# Antibody Fv designs against a Hyphomicrobiales prophage regulatory protein

Target, a prophage regulatory protein from Hyphomicrobiales: MHTGAANDNFPERLLKLREVRAITSLGTSTIYRRMSVGTFPKPLVLSDACVRWKESTVLAWISALPVAA

Starting Fv, numbered sequentially along each chain: VH: QVQLQQPGAEVVKPGASVRLSCKASGYIFRDYYINWVKQRPGQGLEWIGNIDPLYGETNHNEKFKSKATLTADTSSSTAYMQLSSLTSDDSAVYYCARSRLGMLFFDYWGQGTTLTVSS VL: DVQMTQSPASLSVSVGETVTITCRASENIDGYLAWYQQKQGKSPQLLVYAASKLEAGVPSRFSGSGSGTQYSLKINSLQSEDFGSYYCQHYLGLPVTFGSGTKLEIK

Folding the sequences together gives this model.
Amino acid sequence: MHTGAANDNFPERLLKLREVRAITSLGTSTIYRRMSVGTFPKPLVLSDACVRWKESTVLAWISALPVAA
Amino acid sequence: QVQLQQPGAEVVKPGASVRLSCKASGYIFRDYYINWVKQRPGQGLEWIGNIDPLYGETNHNEKFKSKATLTADTSSSTAYMQLSSLTSDDSAVYYCARSRLGMLFFDYWGQGTTLTVSS
Amino acid sequence: DVQMTQSPASLSVSVGETVTITCRASENIDGYLAWYQQKQGKSPQLLVYAASKLEAGVPSRFSGSGSGTQYSLKINSLQSEDFGSYYCQHYLGLPVTFGSGTKLEIK
């Protein structure tokens, strides 16, 4: 089991849009709409039309969401 | 060690413009939105707008859209707000504040710049 | 725009007492609510986000609760460093707006 020590040298995973959709349950249009107003993290741009999200950023965003009533 | 450094005070004449600065340190500046918040003496807080320093995209409270222009310089890790056509109603403390990633609440605040518009 | 109504406007209390500050949104904000503390002459500091999640480093005597349009910040066993002003803020969408504040004064 990974200990989760303060040293975070664990390699970062870069997620494609479909992987982001899978772990967030958000649709494509919702993700892009939220990004334009600052309510979803922006991706890294690898090339023209090729973007990836850092897994750690997306997971941190999920953990900060309110719990539904 | 996240810090947002703002000048303590600015004094300007009515009708002029002023550019307020917010220098960030201790984190990756381009990754986080910077927000600007107005507080008049003894009064509450008003959100003015924000900027994505990476792409230069801005959002404004409609009340301030013609008053405030937001910019950022990633090479100096500094965000700017220019306020135009200054009047006494613009006298206030202005804070810059960093948004949590993908959220619209503010986890770190600058110390504020006290703007005095004096004729 | 969502309007935030905060009460009470001020409160005079003694160290050791328990305090509850309330905040009402003009429409459902789905738990997208933050609380800030502003000590005299200082900038605001984040206490709570997502209605009930305590920011790192904030003492456990602070707690947030609520859902829908009604939210509260509770301070158990008030300490001398807790005096100052408290603001709620919705962040469901833009523009974000703040409550008018609650000034907490020593009795």

All structures and binding effects here were computed and would need experiments to confirm them.

## Design 1: heavy M103->F

Heavy M103, in CDR-H3, lay against target W61, A64 and L65 and made a backbone-to-backbone hydrogen bond with target G38. M103->F was predicted to make the antibody a more potent binder, and this design became the template. Phenylalanine kept the same contacts, so the gain probably came from a rigid ring fitting this hydrophobic patch better than a flexible chain.

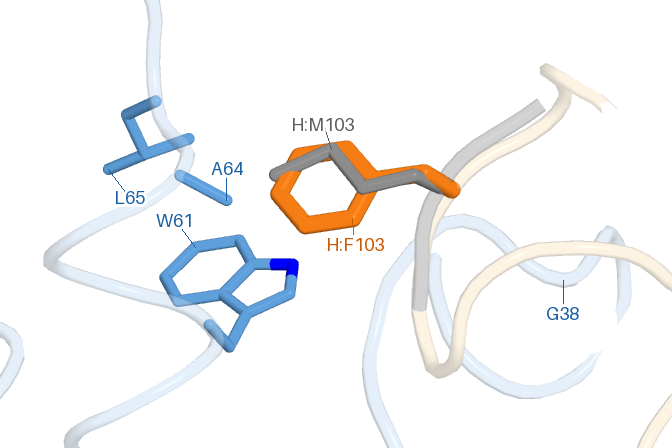
Heavy M103->F beside target G38, W61, A64 and L65, with the old side chain gray, the new one orange and target residues blue. The close-ups each come from a single predicted structure, whose polar contacts are dashed; a bond that most other predictions lack is treated as absent in the text.

## Design 2: heavy Y33->N and L104->A, light G31->R and Y32->H

Heavy Y33 (CDR-H1) hydrogen-bonded to the target M35 backbone and rested on G38, while heavy L104 (CDR-H3) covered target G38 and T39. In CDR-L1, light G31 grazed target P66 and light Y32 packed against it. The predicted effect on affinity was strongly detrimental.

Light H32 stayed on P66, and light R31 reached target P66, A69 and the V67 backbone. Both shortened heavy side chains lost steady contact, however, which may have outweighed those additions.

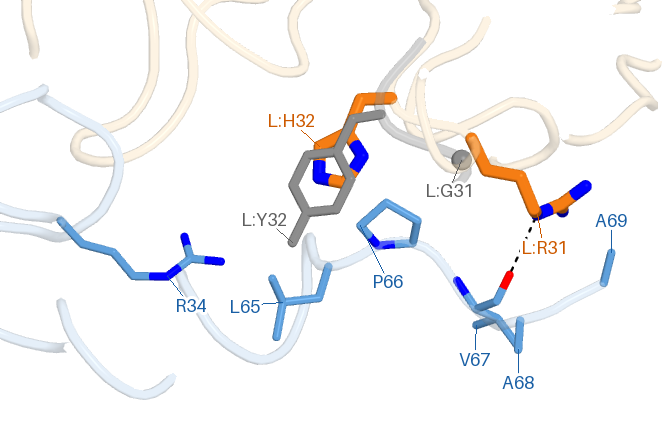
Light G31->R and Y32->H with target R34 and L65 through A69.

## Design 3: heavy Y33->W, I34->M, N59->F and L101->E

Heavy Y33 met target M35 and G38, while heavy I34 had no steady target contact. Heavy N59 (CDR-H2) brushed target S36, and heavy L101 (CDR-H3) brushed target P41, T57 and W61. With these substitutions, the design was predicted to rank above the template as a binder, and all four were carried forward.

Heavy W33 gave up the hydrogen bond but spread across target S36, V37 and G38. Heavy F59 settled on target V37 and heavy E101 on target P41, while heavy M34 made no steady contact. Broader aromatic packing was a plausible explanation, though this design could not apportion credit.

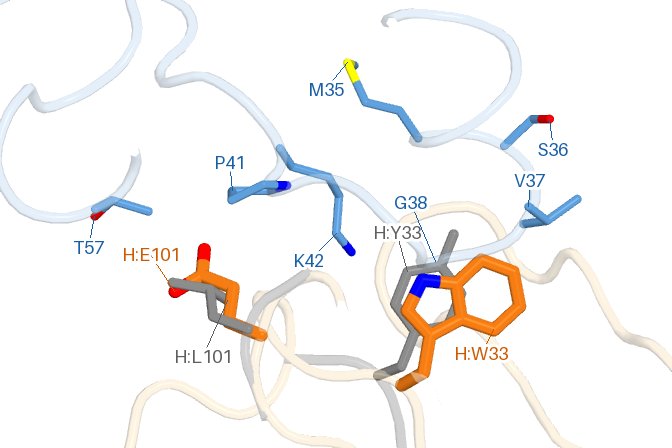
Heavy Y33->W and L101->E with target M35 through G38, P41, K42 and T57.

## Design 4: heavy W33->Y

This substitution restored tyrosine where heavy W33 covered target S36, V37 and G38. In the model it seemed to hurt binding, so tryptophan stayed. Tyrosine hydrogen-bonded to the backbone of target M35 and S36 but packed only against G38. The indole's wider coverage was apparently worth more than those bonds, suggesting that W33 contributed to the gain in design 3.

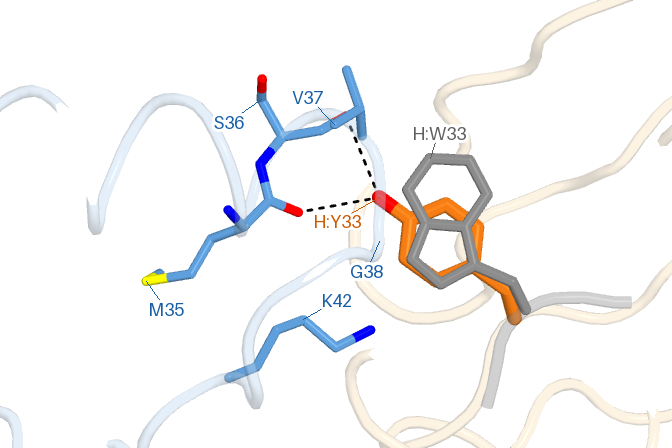
Heavy W33->Y with target M35 through G38 and K42.

## Design 5: heavy D31->G and D52->T, light G31->Y and Y49->W

Heavy D31 (CDR-H1) skimmed target K42, with which heavy D52 (CDR-H2) formed a salt bridge. Light G31 lay at the edge of target P66, and light Y49, a framework residue, rested on target A64. Together the substitutions were predicted to make the antibody far less potent at binding.

No reliable bound arrangement emerged. Removing acidic groups near K42 or crowding the light-chain side with larger rings could each have been responsible.

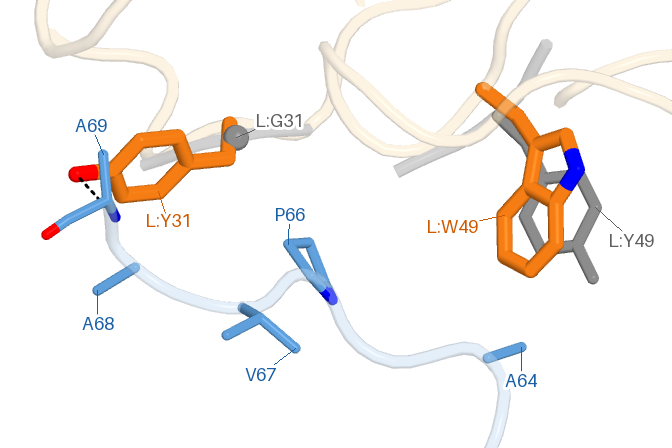
Light G31->Y and Y49->W with target A64 and P66 through A69.

## Design 6: light Y32->D

The ring of light Y32 lay against target P66. The computed effect of Y32->D on affinity was severely detrimental, and the complex could not be modelled with confidence. Aromatic faces pair well with proline rings, whereas a short carboxylate offers little nonpolar surface and is costly to shield from water. Either drawback could have mattered.

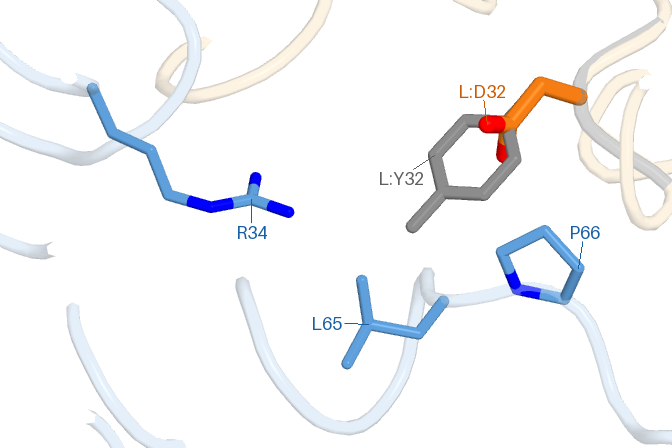
Light Y32->D, overlaid on the template's pose, with target R34, L65 and P66.

## Design 7: heavy D31->S, W33->F, L54->K and F59->N

Heavy D31 grazed target K42, and heavy L54 (CDR-H2) packed against it. Heavy W33 spanned target S36 to G38, and heavy F59 covered target V37. With these substitutions, the design was expected to rank below the template as a binder.

Heavy F33 held V37 and G38 but lost S36, and heavy S31, K54 and N59 made only glancing contacts. Light K53 (CDR-L2) also traded its hydrogen bond to target L65 for packing on A64. Thinner packing at several sites probably contributed.

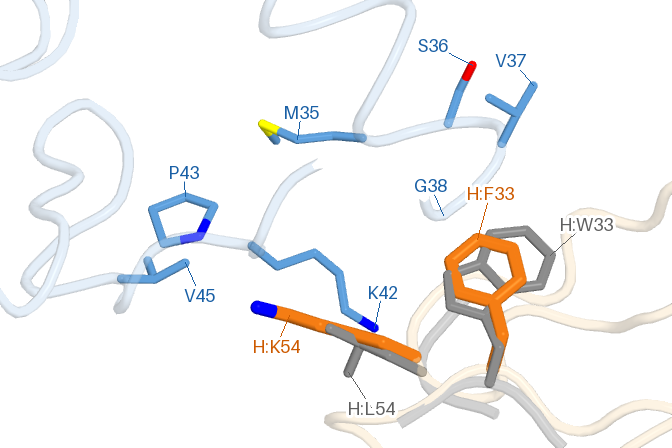
Heavy W33->F and L54->K with target M35 through G38, K42, P43 and V45.

## Design 8: heavy L54->K

Here heavy L54, which leaned on target K42, was replaced alone. The substitution seemed to hurt modelled binding badly. The new lysine left K42 and only skimmed target P43 and V45, plausibly through charge repulsion and loss of leucine's nonpolar contact. Design 7 contained the same substitution yet lost less, a difference the contacts did not explain.

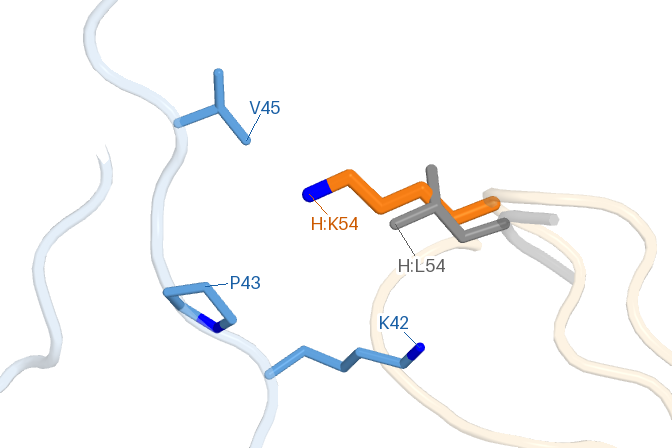
Heavy L54->K with target K42, P43 and V45.

## Design 9: heavy F59->Y, E101->M and F103->V, light Y32->A

Heavy F59 sat on target V37, heavy E101 on target P41 and light Y32 on target P66. Heavy F103 held target G38, W61, A64 and L65. The set was predicted to render the antibody a much less potent binder.

The pose shifted. Heavy V103 lost L65 and the G38 hydrogen bond, light A32 hardly reached P66, and heavy W33 slipped off target S36 and V37. New contacts included heavy Y59 with the target M35 backbone, heavy M101 with target T57, and salt bridges to target K42 and K54. These apparently could not compensate for the lost aromatic packing.

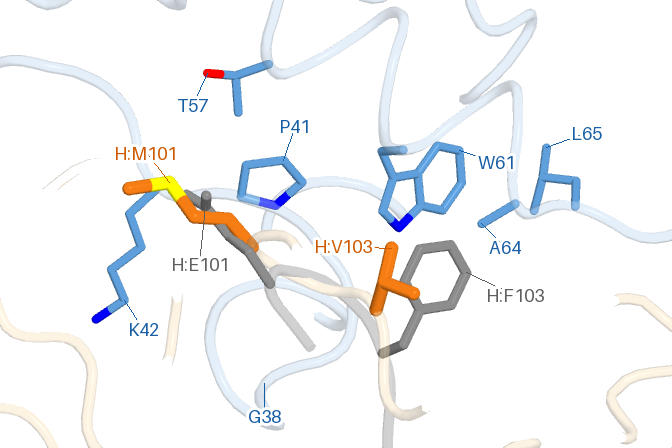
Heavy F103->V and E101->M with target G38, P41, K42, T57, W61, A64 and L65.

## Design 10: heavy E57->K

Heavy E57 (CDR-H2) had formed a salt bridge with target K42 in the starting design, but in the template it merely brushed target S36. The predicted effect of E57->K on affinity was beneficial, and this design became the template. Lysine hydrogen-bonded to the S36 backbone. Its amine probably suited a carbonyl at the end of that helix, to which glutamate could not donate a hydrogen bond.

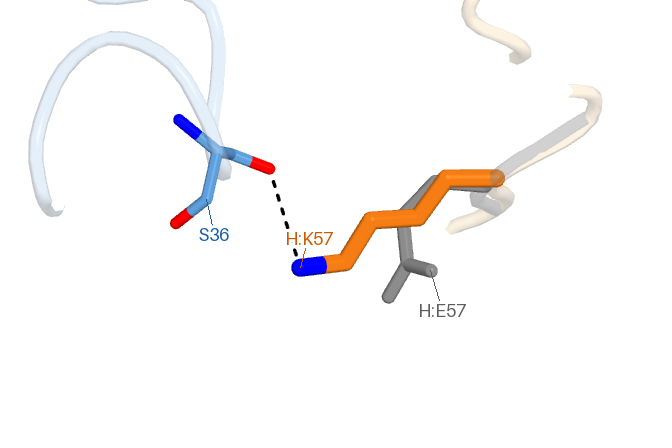
Heavy E57->K with target S36.

## Design 11: heavy W33->R, K57->R and F103->I, light D30->F

Heavy W33 covered target S36 to G38, heavy K57 bonded to the target S36 backbone, and heavy F103 held target G38 and the W61 patch. Light D30 (CDR-L1) grazed target P66. With these substitutions, the design was predicted to rank far below the template.

The pose moved, with heavy R33 close to the like charge of target K42 and heavy R57 out of steady contact. Heavy I103 met target A60, W61 and A64 but lost L65 and G38, and heavy G102 lost its hydrogen bond to W61. Light F30 remained peripheral. Repulsion and a displaced CDR-H3 were both plausible causes.

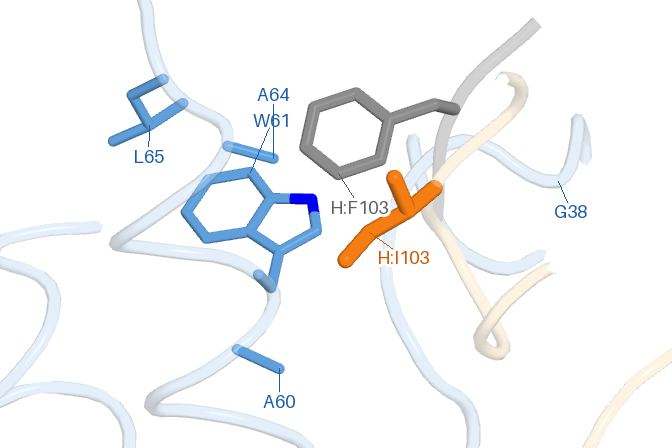
Heavy F103->I with target G38, A60, W61, A64 and L65.

## Design 12: heavy Y55->R

Heavy Y55, in CDR-H2, made only slight contact with target K42. Y55->R seemed not to matter for predicted binding, and the template was kept. Arginine found no steady partner, so little was probably lost or gained. Unlike at neighboring heavy position 54, a positive charge was tolerated here.

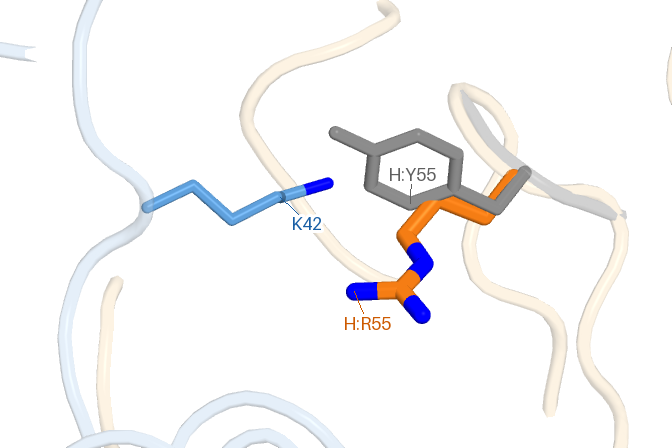
Heavy Y55->R with target K42.

## Design 13: heavy G102->R

The backbone of heavy G102, in CDR-H3, hydrogen-bonded to target W61. G102->R was predicted to make the antibody far less potent at binding, and no dependable pose was found. This close approach probably left no room for a long side chain, or required a backbone shape that glycine adopts most easily.

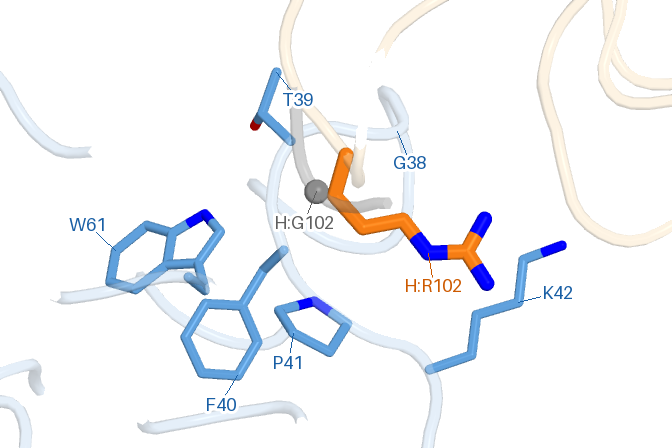
Heavy G102->R with target G38 through K42 and W61.

## Design 14: light A50->V

Light A50, in CDR-L2, sat against target P66. The expected effect of A50->V on affinity was detrimental, so alanine was retained. Valine still touched P66, but light K53 lost its hydrogen bond to the target L65 backbone. The branched side chain may have nudged this target segment away.

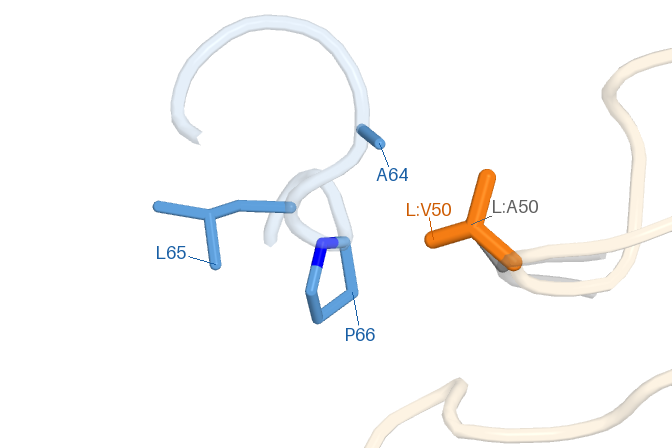
Light A50->V with target A64, L65 and P66.

## Design 15: heavy D52->N, F59->V and L104->V, light Y49->L

Heavy D52 paired with target K42, while heavy F59, heavy L104 and light Y49 rested on target V37, T39 and A64, respectively. With all four replaced, the design was predicted to fall well below the template as a binder.

Heavy N52 reduced the salt bridge to a hydrogen bond, and heavy V104 only skimmed target V37 to T39. Heavy V59 and light L49 kept their partners with smaller side chains. Weaker charge pairing and packing probably both contributed, though neither was tested alone.

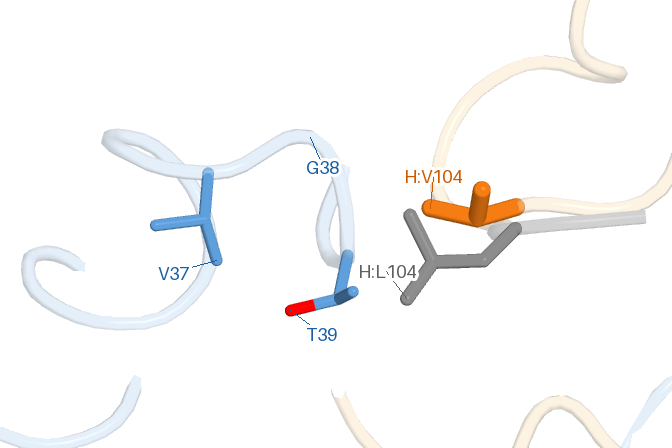
Heavy L104->V with target V37, G38 and T39.

## Design 16: light L94->Y

Light L94, in CDR-L3, lightly touched target V37. L94->Y seemed to make no real difference to computed binding and was not carried forward. Tyrosine both packed against V37 and hydrogen-bonded to its backbone, so the contacts did not explain the unchanged result.

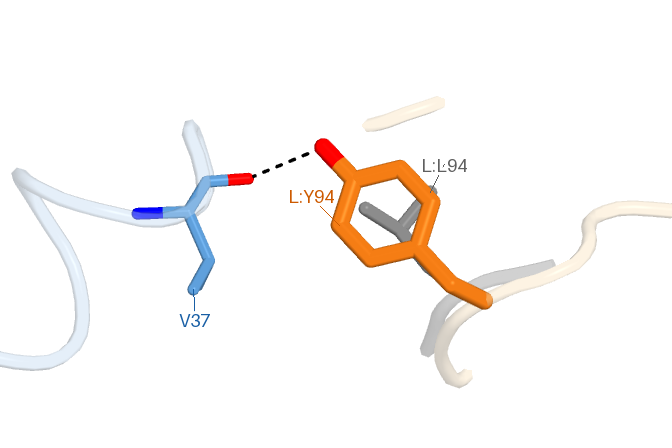
Light L94->Y with target V37.

## Design 17: heavy F103->E

Heavy F103 lay on target W61, A64 and L65, with its backbone bonded to target G38. F103->E was predicted to render the antibody a far less potent binder, and the model gave no trustworthy complex. Burying a carboxylate against this hydrophobic patch was probably too costly.

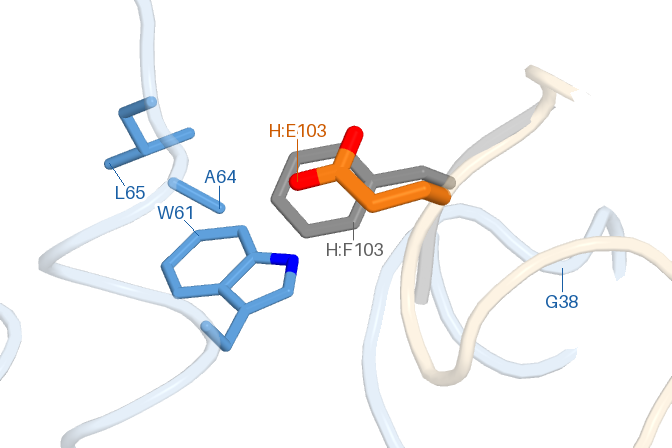
Heavy F103->E, overlaid on the template's pose, with target G38, W61, A64 and L65.

## The resulting design and the target's preferences

Design 10 was the best overall, carrying heavy Y33->W, I34->M, E57->K, N59->F, L101->E and M103->F. Its interface was modelled with confidence, and it was predicted to bind far better than the starting Fv.

Final sequence: VH: QVQLQQPGAEVVKPGASVRLSCKASGYIFRDYWMNWVKQRPGQGLEWIGNIDPLYGKTFHNEKFKSKATLTADTSSSTAYMQLSSLTSDDSAVYYCARSREGFLFFDYWGQGTTLTVSS VL: DVQMTQSPASLSVSVGETVTITCRASENIDGYLAWYQQKQGKSPQLLVYAASKLEAGVPSRFSGSGSGTQYSLKINSLQSEDFGSYYCQHYLGLPVTFGSGTKLEIK

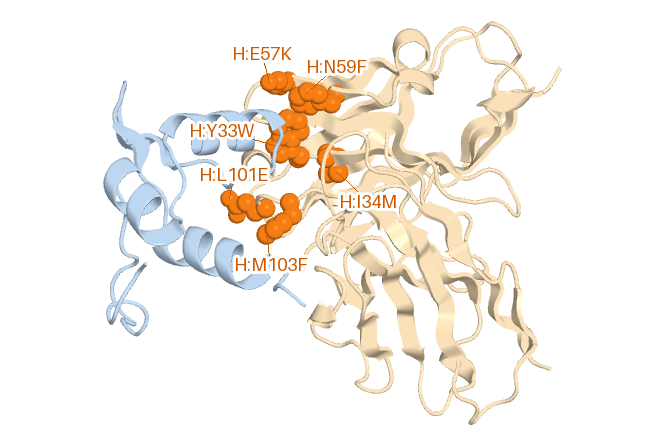
The final complex, with the target pale blue, the binder pale orange and side chains that differed from the start as orange spheres.

The predictions favored phenylalanine at heavy 103 on target W61, A64 and L65, beside glycine at heavy 102, with the backbone hydrogen bonds to target G38 and W61 intact. Along target S36 to G38, they favored tryptophan at heavy 33 and lysine at heavy 57. Heavy F59, E101 and L104 added packing on target V37, P41 and T39, though none was tested alone.

Around target K42, the favored arrangement was leucine at heavy 54 and, on evidence from combined substitutions only, aspartate at heavy 52. Target P66 was best served by tyrosine at light 32 and a small alanine at light 50, with light Y49 on target A64 and light K53 bonded to the target S63 and L65 backbone. Heavy 55 and light 94 each tolerated the one substitution tried.

The predictions argued against acidic residues at heavy 103 or light 32, lysine at heavy 54, added bulk at heavy 102 or light 50, and trading broad aromatic packing for extra hydrogen bonds.